The target is the archaeal large ribosomal subunit protein eL18, with the sequence: MARKKRVNQALYDASIKLRILGKKGGGKIWTVLADMLLLPKRRRVCVNVLKINRETSPGETVAVAGKVLGNGSIDHPVTVSAYSFSSAARRKILDAGGRCISLEELAKENPKGSNIRVIR

The starting design is a minibinder of 90 residues: MKRRYLRMMRRWLRVARREASSEEGGWPRDLAEYLEHDIRFVERADEEEARRIFRRVRRFLREIIDIFERDGDRSPDLARLRRLVDEPEQ

Here is the predicted structure of the unmutated complex.
């Protein structure tokens, strides 16, 4: 972890913060998501709203350890937590009645990480 | 100024290490490792880079402390870390 060169300091700091919050709150999901944030660039998670729409029901909460992009449509409210959102993705999620929040914000709301679907 | 940054960061590390010994494998160990790594970077840095690293790490710690305090954590070690982190750098 800290032994690696820090090519993207913001991403590394986000990952460490999430791991610390997860261990304090008792939710293993946060350490899993923290590790996923640090995957090599070619394996980093990038998810379009189409996949979120297909894999969720109204009112669900999803976590993406990476970027959410705006390809496709989403037609029901989902709380989407991610490292970053394209402007198109954010707009489409909000227009469908959902919510866009950071992984840190979700960890503060739900320290145990219950009832969160991880999408990759 | 670099010598003072290192002195301050080493004090932060001492608090994190003390917490880590009572909560093996918990979040204080992760914080201690983060600090250990950044201290090594400051040791090798010039004055301007050292200042930049120091201020980044201090901001990171303040964010963590802010979150824990808002969640009601009133532990003596968290309070001590807050005081050390908020000491002026001059």
């Amino acid at each position: 972890m800290a032994r690696k060169k820090r090519v993207n300091q913001a991403l590394y700091d986000a990952s460490i913060k999430l791991r610390i919050l997860g261990k304090k709150g008792g939710g293993k999901i946060w350490t899993v998501l923290a590790d996923m944030l640090l995957l090599p660039k070619r394996r980093r998670v990038c998810v379009n709203v189409l996949k979120i729409n297909r894999e969720t029901s109204p009112g669900e909460t999803v976590a993406v350890a990476g970027k959410v992009l705006g390809n496709g449509s989403i037609d029901h409210p989902v709380t989407v937590s991610a490292y970053s959102f394209s402007s198109a993705a954010r707009r489409k999620i909000l227009d469908a009645g959902g919510r866009c929040i950071s992984l840190e914000e979700l960890a503060k709301e739900n320290p145990k990480g219950s009832n969160i679907r991880v999408i990759r | 100024m670099k010598r003072r940054y290192l002195r301050m960061m080493r004090r932060w590390l001492r608090v994190a290490r003390r917490e880590a010994s009572s909560e093996e494998g918990g979040w204080p160990r992760d914080l201690a490792e983060y600090l250990e790594h950044d201290i090594r970077f400051v040791e090798r840095a010039d004055e301007e880079e050292a200042r930049r690293i120091f201020r980044r790490v201090r901001r990171f710690l303040r964010e963590i402390i802010d979150i824990f305090e808002r969640d009601g954590d009133r532990s003596p070690d968290l309070a001590r870390l807050r005081r050390l982190v908020d000491e002026p750098e001059q």

The site is a largely helical surface of the target, where nonpolar I16, I20 and L21 lie among basic K17, R19, K23 and K24. Target R6, Q9, Y12 and D13 form a polar end, and target E104 and K108 flank the site from another helix. The binder covers this surface with its second and third helices and nearby loops. All structures and outcomes described here are computed, and none has been measured in an assay.

Each design is compared with its parent, the best binder up to that point. The starting binder is first altered by E33D/Y34F/F68W, and its predicted grip on the target loosens. Binder Y34 lies against target R6, Y12, D13 and I16 and hydrogen bonds to D13. Phenylalanine, lacking the hydroxyl, gives up that bond and leaves R6 and Y12 for target K17. Binder W68 keeps the contacts with target I20 and K24, and position 33 stays marginal. The lost hydrogen bond is a plausible cause, although it is not tested alone.

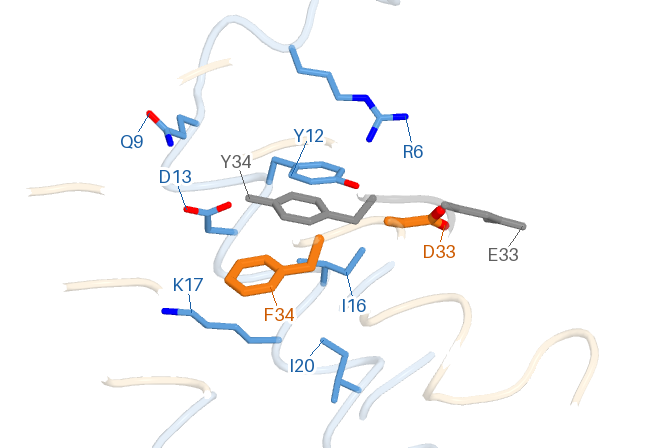
Y34F and E33D near target Y12, D13, I16 and K17, with old side chains gray, new ones orange and target residues blue. Here and below, any dashes link polar atoms that lie close in one sampled model; the description keeps to bonds found in a majority of the models.

For the D30Q/Y34R/H37A variant, predicted affinity stays about level, and the parent is retained. In a shifted pose, binder R34 still lies along target Y12 and I16 and now forms a salt bridge with D13. Binder Q30 trades the salt bridge to target K23 for a backbone hydrogen bond with Y12, while A37 loses the histidine's bonds to target A2 and R6. Gains may offset losses, with arginine standing in for tyrosine as a donor to the target's carboxylate.

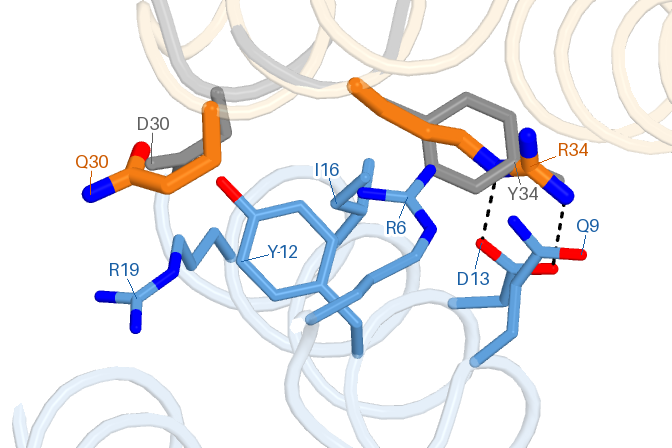
Y34R and D30Q near target Y12, D13, I16 and R19, with the old binder laid onto the new pose.

The binder carrying L31K/Y34V/D38N is predicted to fall far short of the parent, and no reliable complex emerges. The old contacts suggest reasons. L31K puts a charge where leucine meets target I20, Y34V removes the ring and its bond to target D13, and D38N neutralizes the partner of target R6.

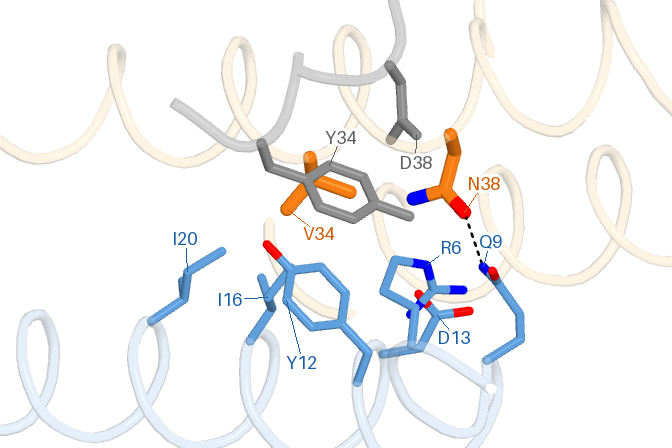
Y34V and D38N with target R6, Y12, D13 and I16.

Following Y34W/F41Y/F68M, the complex shows severely impaired binding in the prediction, with no well-defined arrangement. Binder F41 only grazes target R6 in the parent, so suspicion falls on the other positions. Tryptophan may not reproduce the tyrosine's bond to target D13, and flexible methionine may cover target I20 less well than a ring.

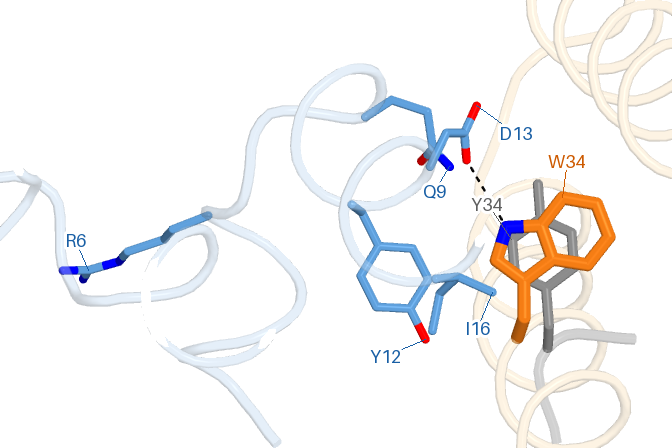
Y34W with target Q9, Y12, D13 and I16.

Introduced into the binder, W27A/E63D/I67A gives an improved predicted affinity, and this design becomes the parent. All three side chains shrink. Binder A27 keeps target I20 but releases K23 and K24, and A67 keeps target K108 but releases L21. Binder D63 preserves the salt bridge to target K17, though it sits near the like charge of E104. Apart from a new contact between binder D30 and target I20, the changes are mostly losses and do not explain the gain.

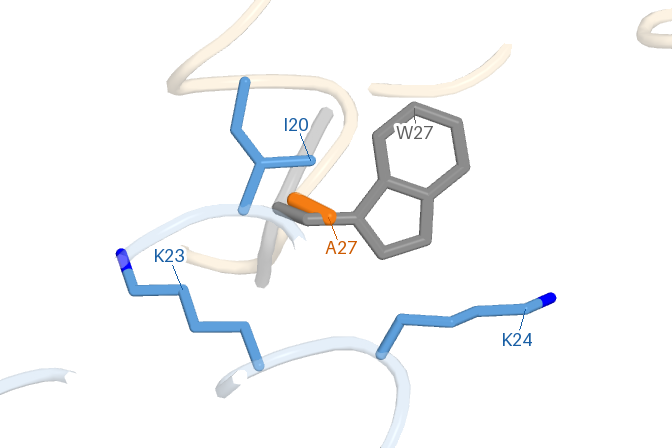
W27A beside target I20, K23 and K24.

With G25E/F60K/R70Q, computed affinity decreases sharply relative to this new parent, and the binder cannot be placed with confidence. Binder F60 normally sits at the center of the site, against target D13, I16, K17 and I20. A lysine there would bring charge onto the isoleucines and close to another lysine. Replacing binder G25 may also disturb the loop beside target K23.

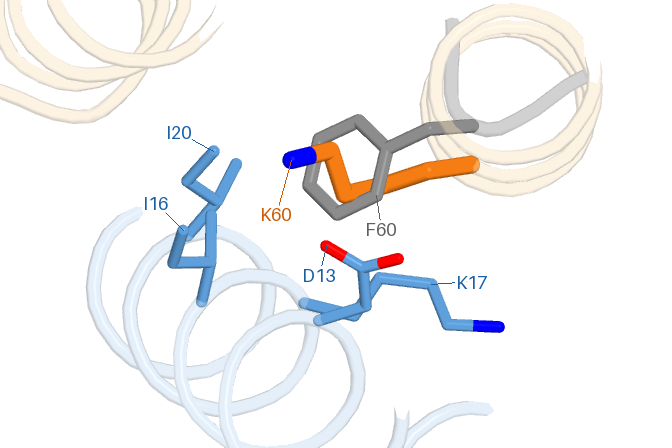
F60K among target D13, I16, K17 and I20.

The parent is next altered by D30W/L31E/F41H. Its modelled grip is greatly loosened, leaving the pose uncertain. D30W removes the salt bridge to target K23, and F41H replaces a ring that rests on target R6 in this parent. L31E again charges a neighbor of target I20, which probably costs hydration energy that a nonpolar partner cannot repay.

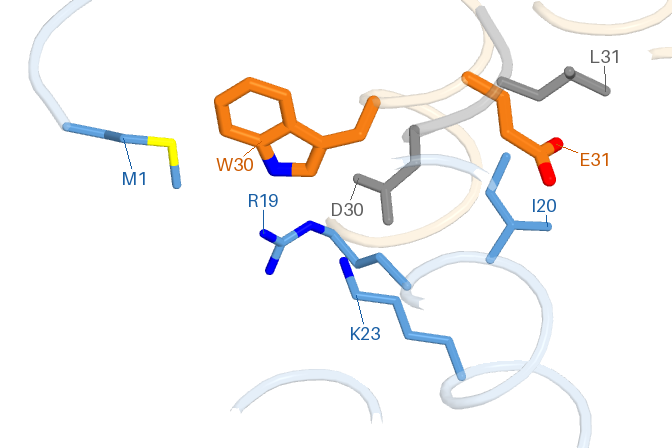
D30W and L31E near target R19, I20 and K23, with the variant laid onto the parent's pose.

For the D38N/F68D/D73W variant, predicted affinity falls steeply. Binder D68 gains a salt bridge to target K24 but abandons I20, which the phenylalanine covers. Binder W73 loses the aspartate's own bridge to K24 and finds no lasting partner, while N38 only brushes target Q9. An ion pair has in effect moved and nonpolar packing has gone, which suggests that charge pairing alone is not enough here.

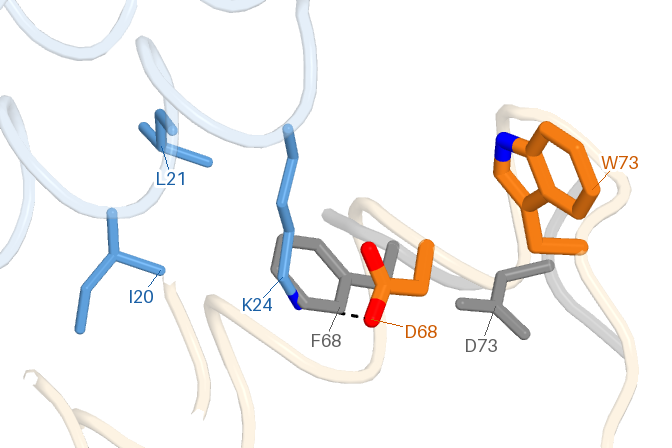
F68D and D73W beside target I20, L21 and K24.

The binder carrying D30H/D63I is expected to underperform the parent by a wide margin, and its placement is unresolved. Each substitution removes a carboxylate paired with a target lysine, K23 for binder D30 and K17 for binder D63. Losing both on so basic a surface may account for the result, but their shares cannot be separated.

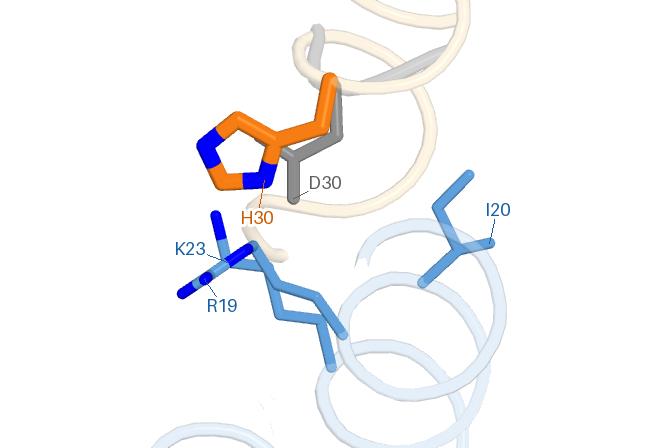
D30H near target R19, I20 and K23, with the variant laid onto the parent's pose.

Following F41N/R56M/D73E, predicted binding is greatly impaired. In the parent, binder R56 lies against target Q9 and pairs with D13, whereas neutral M56 only skims them. Binder N41 leaves target R6, and E73 loses target K24, which pairs with binder D71 instead. The pose shifts, and binder Y34 loses target Y12 and its hydrogen bond to D13. That aspartate is thus deprived of both polar partners, a likely part of the cost.

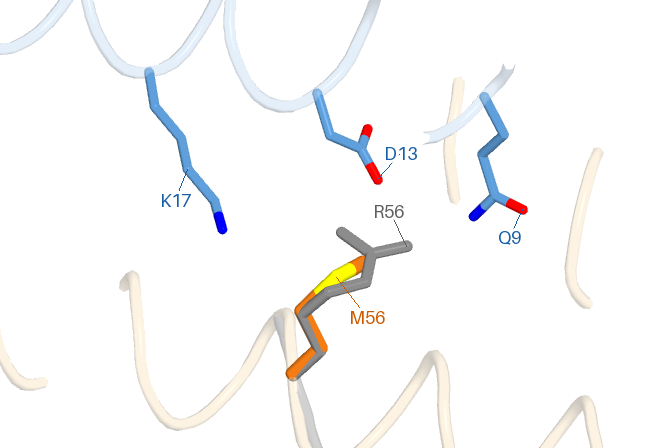
R56M near target Q9, D13 and K17, with the old binder laid onto the new pose.

Introduced together, H37R/F60I gives a compromised affinity in the prediction. Binder R37 settles against target Y12, which the histidine scarcely reaches. Binder I60, however, retains target D13 and K17 while losing I16 and I20. Nonpolar character alone seems insufficient at position 60, where the reach of a ring may be needed to cover the target's isoleucines.

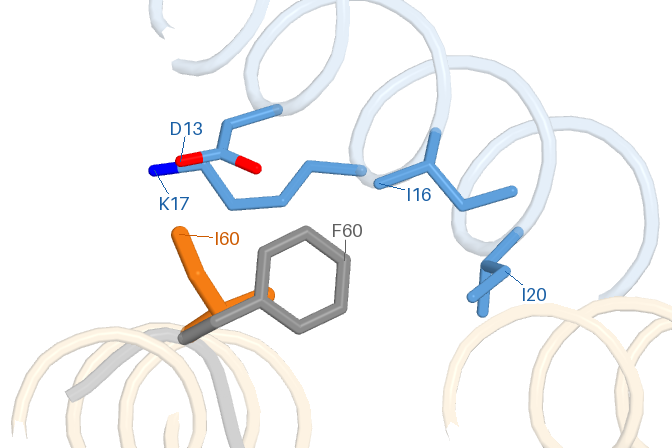
F60I among target D13, I16, K17 and I20.

With D63E/F68R, computed affinity decreases greatly, and no dependable pose is found. Glutamate at binder position 63 already pairs with target K17 in the starting design, making F68R the likelier cause. It would place a positive charge against target I20 and next to the positive K24.

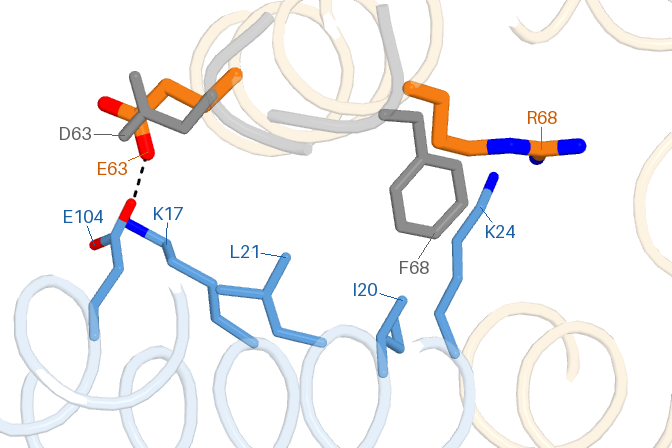
F68R and D63E with target K17, I20, L21, K24 and E104.

The binder is altered by E19M/D38Q. Its predicted grip tightens, and both substitutions pass into a new parent. Binder position 19, on the first helix, makes no lasting target contact before or after. Binder Q38 just reaches target Q9 and Y12, where the parent's D38 has no regular partner, and binder A27 gains contact with target K23 and K24. These small changes offer no clear explanation, and the effect may be indirect.

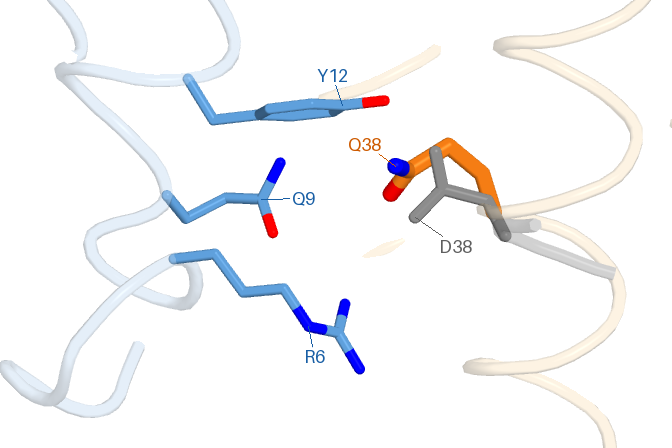
D38Q near target R6, Q9 and Y12.

For the G26D/R70N variant, predicted affinity stays roughly level, and neither substitution is kept. Binder D26 rests against target K23 without forming a salt bridge, while the shorter N70 largely withdraws from target K108. Binder D63 and A67 pick up contacts with target E104 and L21, respectively. These exchanges at the rim appear to cancel or to matter little.

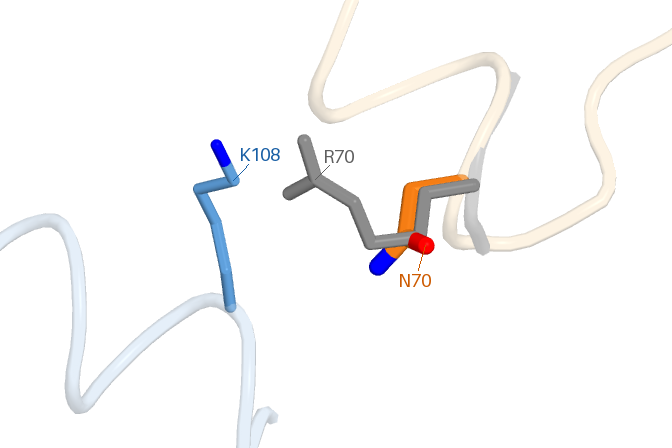
R70N beside target K108.

The binder carrying E23D/A27L/D63H is predicted to bind far less well than the parent, with no trustworthy pose. E23D shortens a binder loop residue paired with target K24, and A27L adds bulk beside target I20, K23 and K24. D63H removes the salt bridge to target K17, perhaps without supplying enough packing in return.

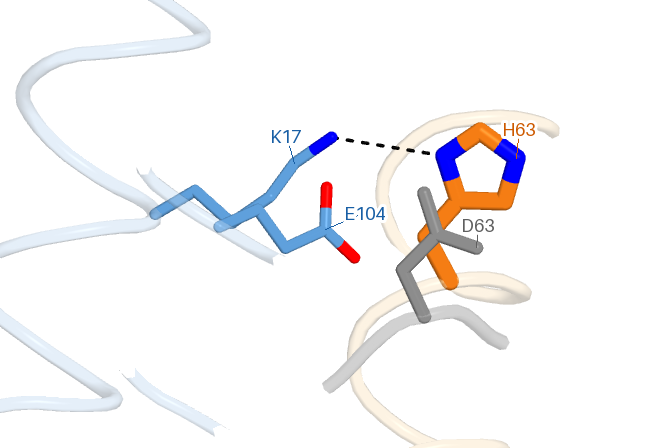
D63H with target K17 and E104.

Following A27L/D63F/R70F, the complex shows improved binding in the prediction, and the design becomes the parent. Binder F63 gives up the salt bridge but lies against target K17, L21 and E104, and no longer holds a negative charge beside that glutamate. Binder F70 meets target K108 without arginine's like charge. Both rings plausibly exploit the hydrocarbon stems of long charged side chains. Binder L27 leaves the interface as its neighbor P28 takes up target I20 and K23. Since A27L also occurs in the preceding design, it alone decides neither outcome.

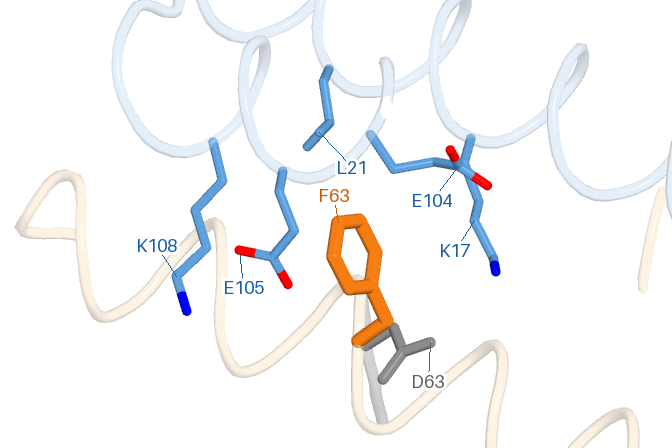
D63F among target K17, L21, E104 and K108.

Introduced into this parent, Y34F/R56Y/D66E gives a badly compromised predicted affinity. Binder F34 keeps only target I16, losing Y12 and the hydrogen bond to D13. Binder Y56 hydrogen bonds to D13 in place of arginine's salt bridge. A new ion pair between binder E66 and target K108 does not rescue the design, which again points to the polar contacts around target D13.

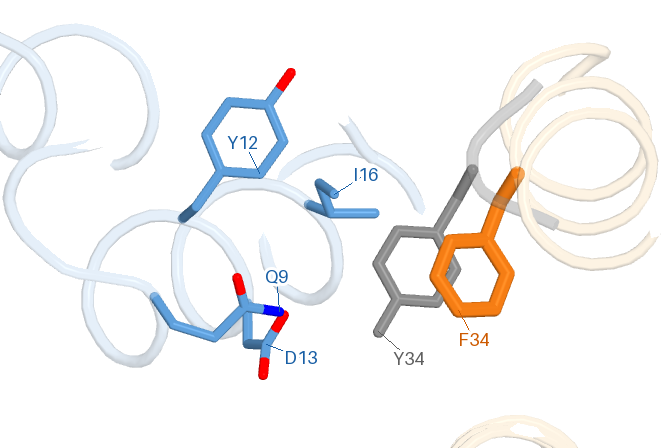
Y34F with target Q9, Y12, D13 and I16.

The best design overall carries E19M/W27L/D38Q/E63F/I67A/R70F relative to the start. It is predicted to bind far better than the starting binder, through a confidently modelled interface, and its sequence is: MKRRYLRMMRRWLRVARRMASSEEGGLPRDLAEYLEHQIRFVERADEEEARRIFRRVRRFLRFIIDAFEFDGDRSPDLARLRRLVDEPEQ

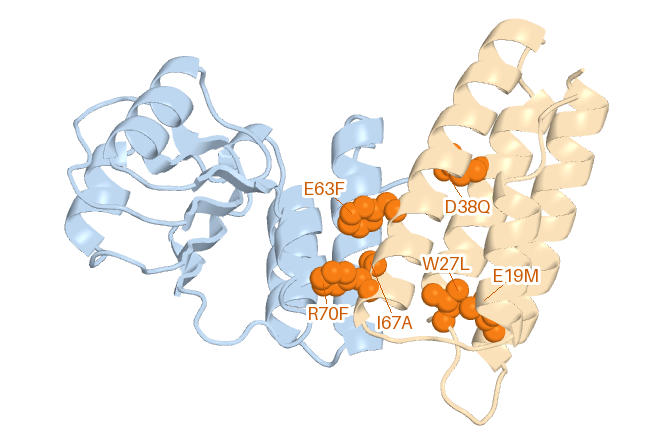
The whole final complex, with the target pale blue, the binder pale orange and side chains that differ from the start as orange spheres.

The predictions favor a binder that covers target I16, I20 and L21 with nonpolar side chains: phenylalanine at binder positions 60 and 68, supported by P28, L31 and I64. They also favor polar partners for target D13, supplied by the hydroxyl of binder Y34 and the charge of R56, with arginine at 34 tolerated in one combination. At the edge, binder D30 and D73 pair with target K23 and K24. Toward target L21, E104 and K108, the favored combination is phenylalanine at binder positions 63 and 70 with a small alanine at 67.

The predictions disfavor charge at binder positions 31, 60 and 68, a smaller side chain at 60, weakened bonding to target D13, and removal of the acids at binder positions 30 and 63 together. Because every design combines substitutions, these preferences are inferences, firmest where the same pattern recurs.